# Recognition of a hemerythrin by an antibody Fv

The target, a hemerythrin from Acidobacteriota: MALITWDARLETGHPTIDEQHKALIDAYNALHYAMKQGKGKDELHKVLSFLADYTVSHFRMEEDLMAAHAYAGAQRHKELHADLVAKVTDLVHKLNSGQAMLTLQVMDFLEGWLVEHIQGEDYRLAQALRA

The starting Fv: VH: EVQLQQSGPELVKPGASVKVSCKASGYVFTTGNIYWVKQNHGESLEWIAYIKAFHDEIFYNQKFQGKATVTLDKSSSTAFMHLNSLTSEDSAVYYCARASYRSNFWGQGTLVTVSA VL: QAVVTQESALTTSPGETVTLTCRSSTGAVLEDYIRNWVQEKPDHLFSGLIGVFDSRFPGVPARFSGSLTGDKAVLTITGAQTEDEAIYFCALTLETTAVFGGGTKLTVL

Folding the sequences together gives this model.
């Protein structure tokens, strides 16, 4: 499983959104690396919690931009944000309580979500913000 | 909407090769995984391979190593599966499917018949 | 190498709740398995029902739910309808290895 390398395919053209997306990808890559190195549950929990917290902050920034712009797609975009936050929060809780393990399948989900959301919803948001 | 359009049926002799195509539309082609599945005699399903399109990573079921080769053409949003050295055991319907966290769409299937 | 086992056939009636199971020969199905459920309707019409985290795909009716119960994956159809007559496949994925079950033919009479 390869790490996500930042490149032009991930650029939305909005400098703040792109900067925060780079940070999200760095956090995802740190989690992926820690898992591949066989780090213990406490270290994985710490890195996943950082990713979760940064994700919430990033989504709040995007939602503020959507509100300031009166973005027509805001409701659907916010629903996708809420759905991911709920899933990641539940995973963090389950990992901390020993009810779940961080697996390659979970990492594939997170990667796919990030890439599809950035290239789809966040790209459309960035284009709308330029108008 | 996501659509996967597969190439038409193939009737071939033992020892031949076939190439099945899967044309994708309705999504950014690099955001999902493409899976190839064999349906034996209208019943059981077997995974052949999957492709992580963002990374160009390909994973094969060991059973199909050397039998199947999967590729992508990103410029045409088309996935391909090449089957070589065909025998009657390869007669089946072959499907492509796209999966992501929010979709699982299948092509219509491609019938491959290997007959002497 | 793993064998994934499903009931070969089940019969239910409209309005009934029916449960399909999916087991692995290599041991208990744990949270770290990806558990997919796929429906095949007549004329080879395949559609995904349940994916990662037991989530329904968009457009799948709410009567379908996936879960992990004891040592097996479970698909529950709450209030079966006549259009639910189909073959249901589970697929279990651990790491990079994916295996389909043999499919369950559901008859709704």
């Amino acid at each position: 499983m390869a790490l996500i390398t930042w490149d032009a395919r991930l650029e939305t053209g909005h400098p703040t959104i792109d900067e925060q997306h780079k940070a999200l990808i760095d956090a995802y890559n740190a989690l992926h690396y820690a898992m591949k190195q066989g780090k213990g549950k406490d270290e994985l929990h710490k890195v996943l919690s950082f990713l979760a917290d940064y994700t919430v902050s990033h989504f709040r920034m995007e939602e503020d931009l959507m509100a300031a712009h009166a973005y027509a797609g805001a409701q659907r975009h916010k629903e996708l944000h809420a759905d991911l936050v709920a899933k990641v929060t539940d995973l963090v809780h389950k990992l901390n309580s020993g009810q779940a393990m961080l697996t390659l399948q979970v990492m594939d989900f997170l990667e796919g979500w990030l890439v599809e959301h950035i290239q789809g919803e966040d790209y459309r948001l960035a284009q709308a913000l330029r108008a | 909407e996501v659509q996967l359009q597969q190439s038409g049926p193939e009737l071939v002799k033992p020892g031949a090769s076939v190439k099945v195509s899967c044309k994708a539309s309705g999504y950014v082609f690099t955001t999902g995984n493409i899976y190839w599945v064999k349906q034996n005699h209208g019943e059981s399903l077997e995974w052949i391979a999957y492709i992580k399109a963002f990374h160009d990573e390909i994973f094969y079921n060991q059973k199909f190593q050397g039998k199947a080769t999967v590729t992508l053409d990103k410029s045409s949003s088309t996935a391909f599966m090449h089957l070589n050295s065909l025998t009657s055991e390869d007669s089946a319907v072959y499907y492509c499917a796209r999966a992501s966290y929010r979709s699982n769409f299948w092509g219509q299937g491609t019938l491959v018949t290997v007959s002497a | 190498q793993a064998v994934v086992t499903q009931e070969s056939a089940l019969t239910t009636s409209p309005g009934e709740t029916v449960t399909l199971t999916c087991r692995s020969s290599t041991g208990a199905v744990l949270e770290d398995y990806i558990r997919n459920w796929v429906q095949e309707k007549p004329d080879h019409l395949f559609s995904g029902l349940i994916g990662v985290f037991d989530s329904r795909f968009p457009g799948v009716p709410a009567r379908f739910s996936g879960s992990l119960t004891g040592d097996k994956a479970v698909l529950t159809i709450t209030g079966a309808q006549t259009e639910d007559e189909a073959i249901y496949f589970c697929a279990l994925t651990l790491e990079t290895t994916a295996v389909f079950g043999g499919g369950t033919k559901l008859t709704v009479l």

HC and LC mark the antibody's heavy and light chains, and residues without either prefix belong to the target. Numbering is sequential along each chain. All structures and binding effects described here were computed, and none was measured.

## The site

The Fv lay across a largely helical surface. HC Phe54 nestled among Ile4, Arg9, Leu10 and Val115, while HC Tyr101 rested against Phe109, Trp113 and Glu116. LC Phe53 met Lys87, Val106 and Phe109.

Acidic residues ran alongside these patches. HC Lys52 paired with Asp108 and Glu111, HC Arg98 with Glu116, and HC Arg102 with Glu116 and Glu121.

## HC F59Y and Y101G, LC D32N and L94V

The predicted affinity conferred by these changes trailed far behind that of the starting design, and the mutant could not be placed reliably on the target. Glycine removed the HC Tyr101 ring from Phe109 and Trp113, plausibly the main cost. LC Asp32 had touched Thr103, whereas the other two positions had no steady contact.

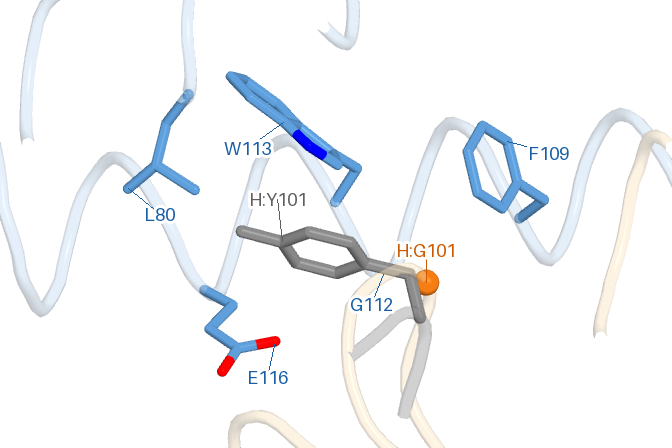
HC Y101G is shown near Phe109, Trp113 and Glu116, with the old side chain gray, the new residue orange and the target blue. In every panel, a dashed line is a polar contact in that particular model; some don't hold up in repeat predictions, and the text doesn't count them.

## HC F59Q, LC I34M and L94I

When these changes were introduced into the current lead, still the starting design, predicted binding declined. LC Met34 kept isoleucine's contact with Gln105, LC Ile94 newly grazed that residue, and HC position 59 remained unengaged. Elsewhere, LC Ser55 gained a hydrogen bond to Lys87 and LC Thr93 reached Gln105, but LC Phe53 lost Val106. The lost nonpolar packing may have outweighed the gains.

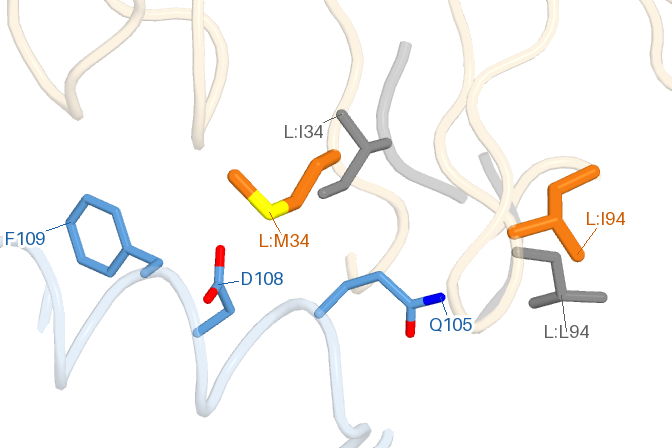
LC I34M and L94I are shown with Gln105, Asp108 and Phe109.

## HC F54L, E57V and R102M

In terms of predicted binding, this trio was a large step backward, leaving no dependable model of the complex. Leucine offered less surface than HC Phe54 to the patch around Leu10, and methionine could not reproduce the salt bridges of HC Arg102. Either loss seemed more serious than replacing HC Glu57, which had only brushed Met1 and Ala2.

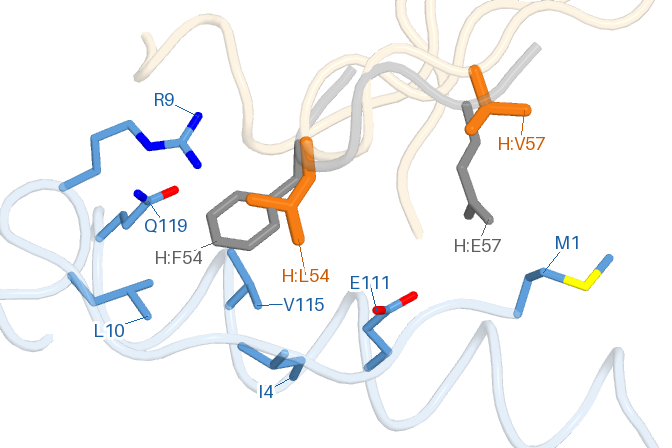
HC F54L and E57V are shown with Met1, Ile4, Arg9, Leu10 and Val115.

## HC F54L, LC I34E

This pair sharply reduced predicted affinity, and the binding orientation became uncertain. Besides removing the HC Phe54 ring, it put a carboxylate where LC Ile34 had leaned on Gln105. Repulsion from nearby Asp108 may have added to the cost.

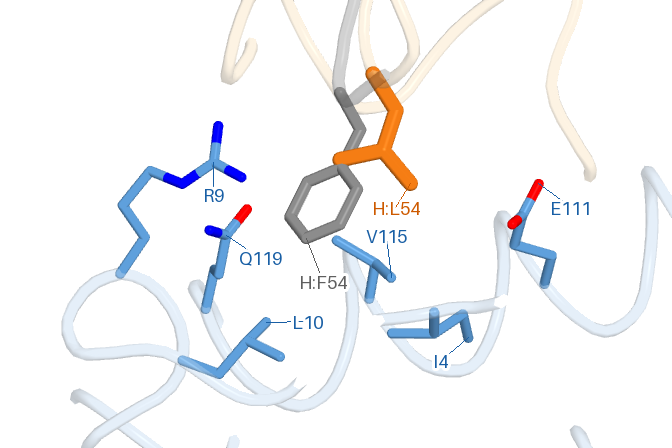
HC F54L is shown among Ile4, Arg9, Leu10 and Val115.

## HC T31K, H55V and R102Y

With these changes in the binder, binding was expected to weaken greatly, and no convincing complex emerged. Valine could not supply the hydrogen bond from HC His55 to Glu111, nor tyrosine the charge that HC Arg102 had offered Glu116 and Glu121. Lysine brought a positive charge but may have been too long for the place HC Thr31 had occupied against Glu116 and Gln119.

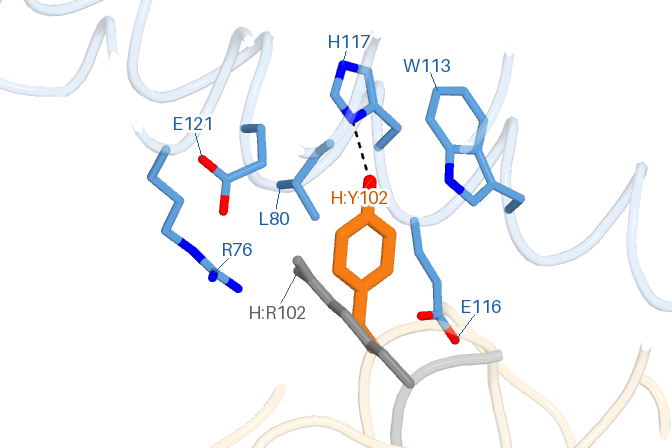
HC R102Y is shown with Arg76, Trp113, Glu116 and Glu121.

## HC T31R and F54L

The computed affinity conferred by this pair fell far below that of the current lead, with no trustworthy placement. Arginine might have suited Glu116 electrostatically, but it was much bulkier than the threonine it replaced. HC F54L had again accompanied a large loss, suggesting a need for the aromatic ring, although the change was never tested alone.

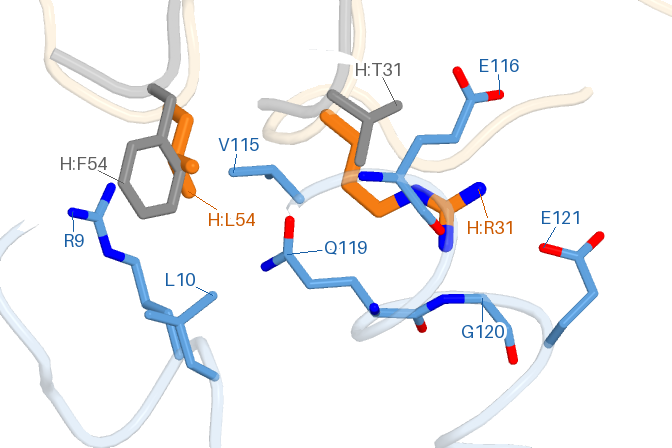
HC F54L and T31R, laid onto the earlier design's pose, are shown with Arg9, Leu10, Val115, Glu116 and Gln119.

## HC Y101F, LC I34Y and L94G

When these changes entered the current lead, predicted binding declined steeply and the Fv found no well-defined position. Phenylalanine retained the ring that had faced Phe109 and Trp113, losing only the hydroxyl. Tyrosine added bulk beside Gln105, and glycine may have loosened its loop, but the earlier contacts did not single out a cause.

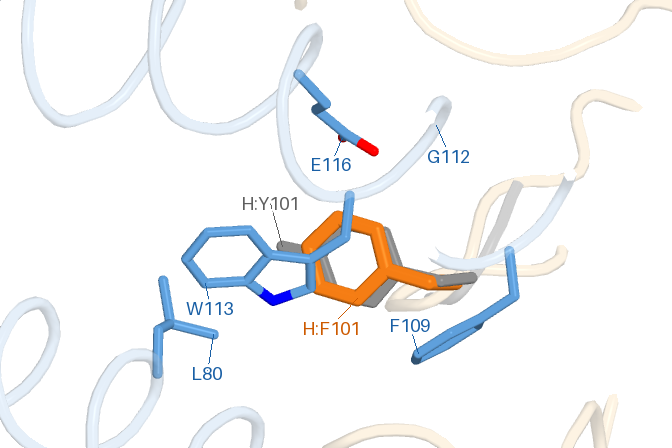
HC Y101F is shown with Leu80, Phe109, Trp113 and Glu116.

## HC H55S, LC I34E, T93L and L94N

For modelled binding, this combination was a major setback that left the complex unresolved. Serine was probably too short to replace HC His55 against Ala2 and Glu111, and LC I34E again brought negative charge toward an acidic helix. Neither LC Thr93 nor LC Leu94 had held a steady contact.

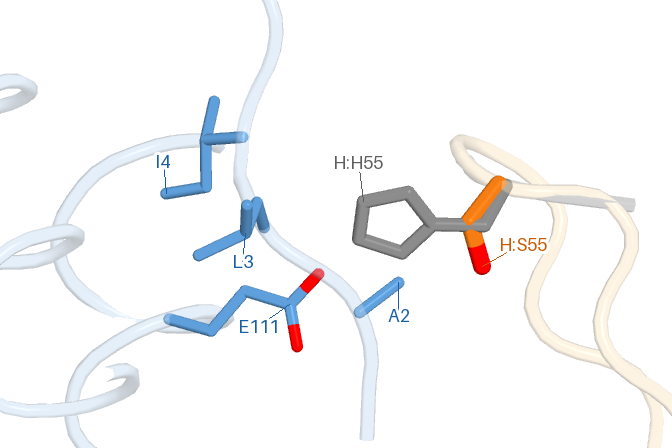
HC H55S is shown with Ala2, Leu3, Ile4 and Glu111.

## HC T31Y and K52A

These substitutions greatly reduced computed affinity and yielded no reliable bound structure. Alanine removed the charge with which HC Lys52 had bridged to Asp108 and Glu111, while tyrosine may have crowded Glu116 and Gln119 where threonine had fitted. The two effects could not be separated.

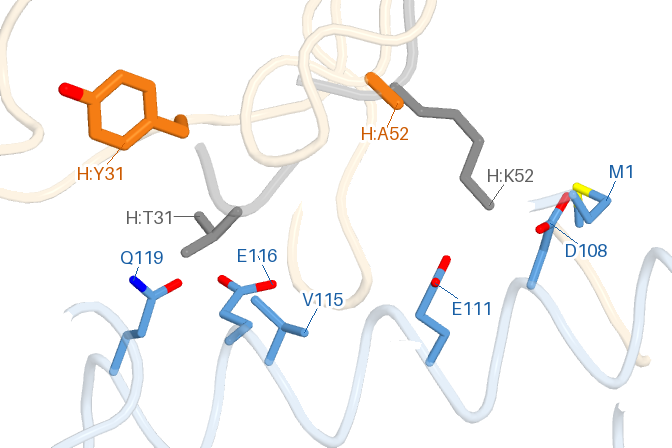
HC T31Y and K52A, laid onto the earlier design's pose, are shown with Asp108, Glu111, Glu116 and Gln119.

## LC F53D and S55P

Once these changes were made, binding was predicted to weaken severely, with no clear docking arrangement. Aspartate could in principle have paired with Lys87, but it was a poor substitute for a ring against Val106 and Phe109. Proline, replacing a serine that had skimmed Lys87, may also have distorted the loop.

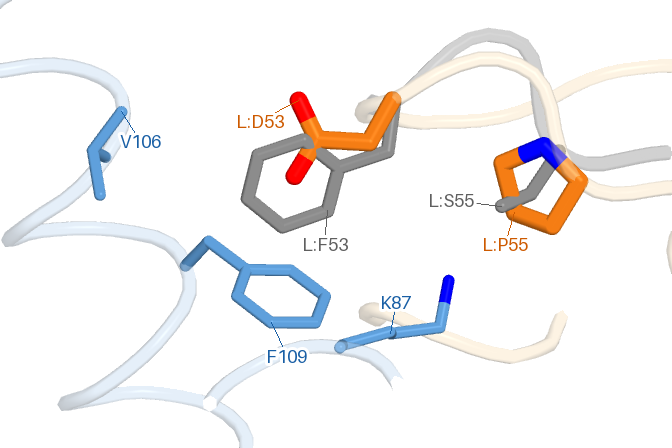
LC F53D and S55P are shown with Lys87, Val106 and Phe109.

## LC R35V, F53W, S55F and L94Y

The predicted affinity conferred by these changes exceeded that of the starting design, and the mutant became the current lead. LC Trp53 kept phenylalanine's partners, reached Leu91 as well, and added a backbone hydrogen bond with Lys87. LC Phe55 only skimmed Lys87, as serine had, and LC positions 35 and 94 still made no steady contact. The larger indole was thus the likeliest contributor, though it was not tested separately.

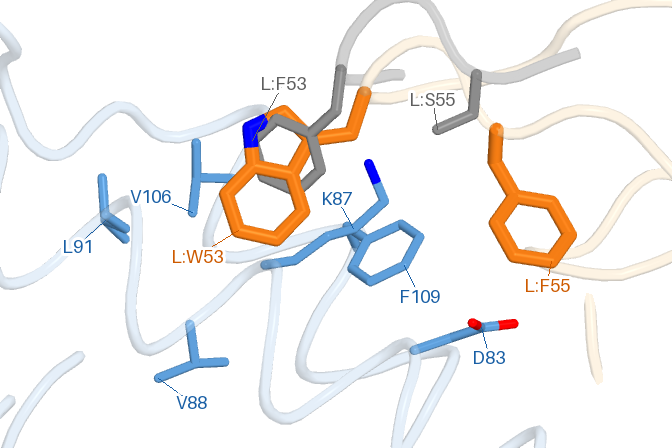
LC F53W and S55F are shown with Lys87, Leu91, Val106 and Phe109.

## LC F55Y and F57Y

When these tyrosines were introduced into the current lead, predicted binding improved, and both were carried forward. LC Tyr55 settled against Phe109, whereas phenylalanine had merely brushed Lys87. LC position 57 stayed out of steady contact, and HC Arg102 no longer sat near the like charge of Arg124. Fuller coverage of Phe109 and reduced repulsion may both have helped.

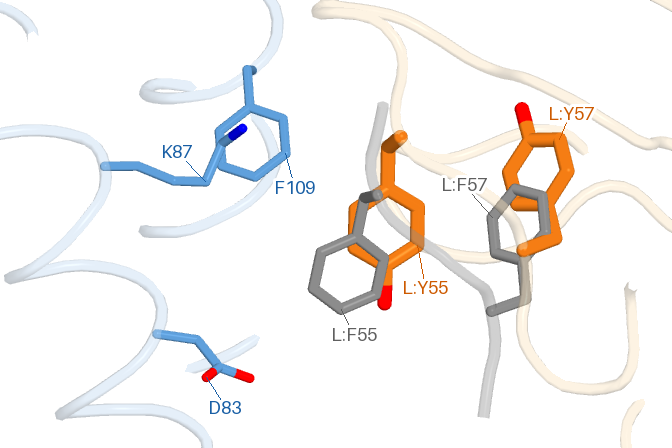
LC F55Y and F57Y are shown with Asp83, Lys87 and Phe109.

## HC T30L and F54E, LC E31Y and I34Y

In terms of predicted binding, this set was a long step backward from the current lead, and the Fv shifted on the target. HC Leu30 lost threonine's hydrogen bond to Gln119. HC Glu54 kept Val115 but gave up Ile4, Arg9 and Leu10, consistent with a charge being ill suited to a largely nonpolar patch.

LC position 31 moved from Thr103 to Lys94 and Ala100. LC Tyr34 kept the Asp108 contact that isoleucine had by then acquired, adding packing against Gln105 and hydrogen bonds to Asp108 and the Phe109 backbone. These and other gains, including a salt bridge from HC Lys52 to Asp108, evidently did not compensate.

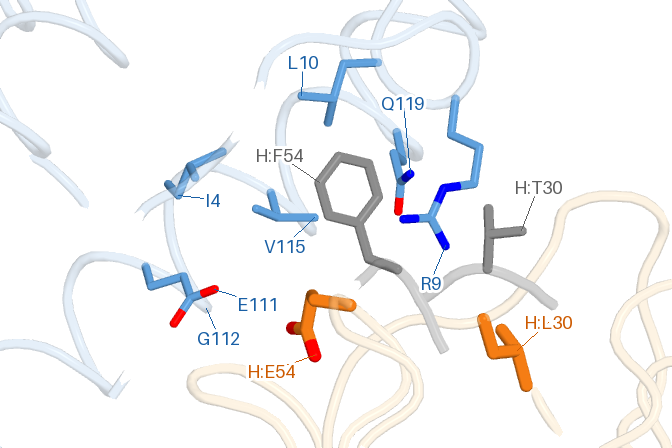
HC F54E and T30L are shown with Ile4, Arg9, Leu10, Val115 and Gln119.

## HC E57K, LC E31F and T96G

These substitutions enhanced predicted affinity, and the mutant became the current lead. Their own contacts explained little: HC position 57 and LC position 96 had no steady partner before or after, and LC Phe31 only grazed Thr103 and Leu104 where glutamate had rested against Thr103.

Elsewhere, HC Asp56 gained a salt bridge with Arg9, LC Val52 reached Asp108, and LC Leu68 met Gln105. The benefit may have come from these adjustments, or from shedding negative charge near an acidic surface.

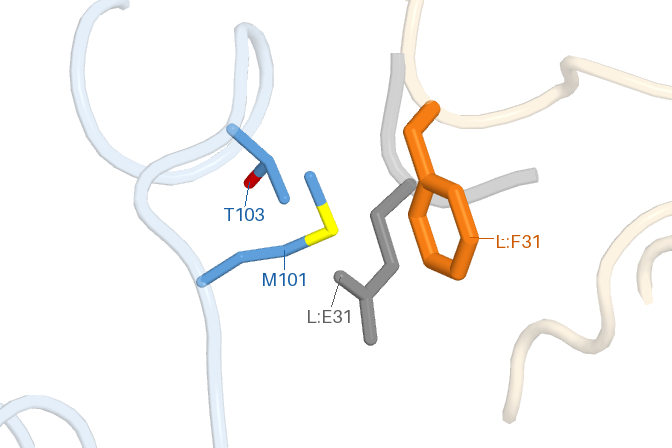
LC E31F is shown with Met101 and Thr103.

## HC H55M, LC Y33N and W53E

With these changes in place, binding was expected to weaken drastically, and no credible complex was obtained. Glutamate removed the indole that had spanned Lys87, Leu91, Val106 and Phe109, probably a major loss. Methionine was unlikely to preserve histidine's hydrogen bond to Glu111. LC Tyr33 had engaged Gln105 through a backbone hydrogen bond, so its replacement was harder to interpret.

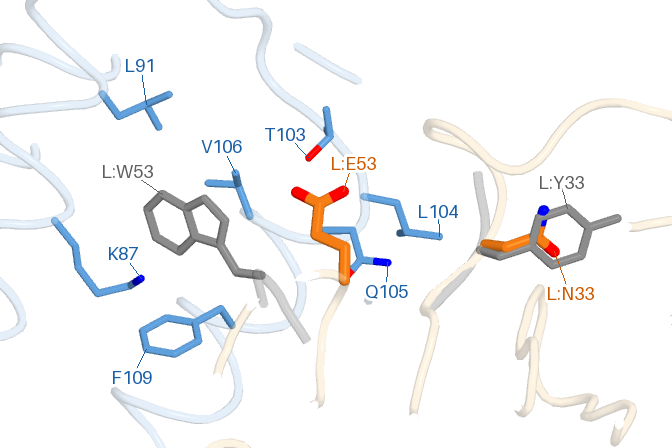
LC W53E and Y33N, laid onto the earlier design's pose, are shown with Lys87, Leu91, Gln105, Val106 and Phe109.

## The resulting design

The best design combined HC E57K with LC E31F, R35V, F53W, S55Y, F57Y, L94Y and T96G. It was predicted to bind far better than the start, and its interface was modelled with confidence.

Its sequence: VH: EVQLQQSGPELVKPGASVKVSCKASGYVFTTGNIYWVKQNHGESLEWIAYIKAFHDKIFYNQKFQGKATVTLDKSSSTAFMHLNSLTSEDSAVYYCARASYRSNFWGQGTLVTVSA VL: QAVVTQESALTTSPGETVTLTCRSSTGAVLFDYIVNWVQEKPDHLFSGLIGVWDYRYPGVPARFSGSLTGDKAVLTITGAQTEDEAIYFCALTYEGTAVFGGGTKLTVL

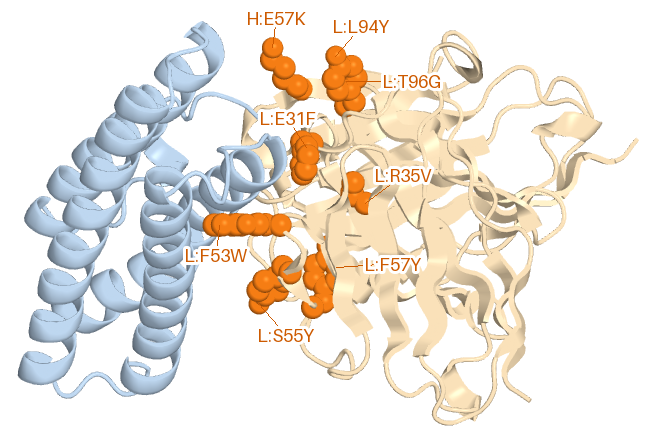
The whole final complex is shown with the target pale blue, the binder pale orange and the side chains that differ from the start as orange spheres.

## What the target wants from a binder

The predictions favored aromatic side chains on the nonpolar patches: HC Phe54 against Ile4, Leu10 and Val115, and HC Tyr101, LC Trp53 and LC Tyr55 around Phe109. They favored positive charges and hydrogen-bond donors along the acidic stretch, with HC Arg98, HC Ser100 and HC Arg102 at Glu116 and HC His55 at Glu111. Compact residues completed the fit, notably HC Thr30 and HC Thr31 at Gln119, and LC Ile34 and LC Val52 at Asp108. The initial salt bridges of HC Lys52 were absent from the final interface.

Because every mutant combined several changes, these preferences remained inferences. On that footing, the predictions argued against shrinking the aromatic anchors, placing acids at HC position 54 or LC positions 34 and 53, enlarging HC Thr31, and removing the polar partners of Glu111 and Glu116.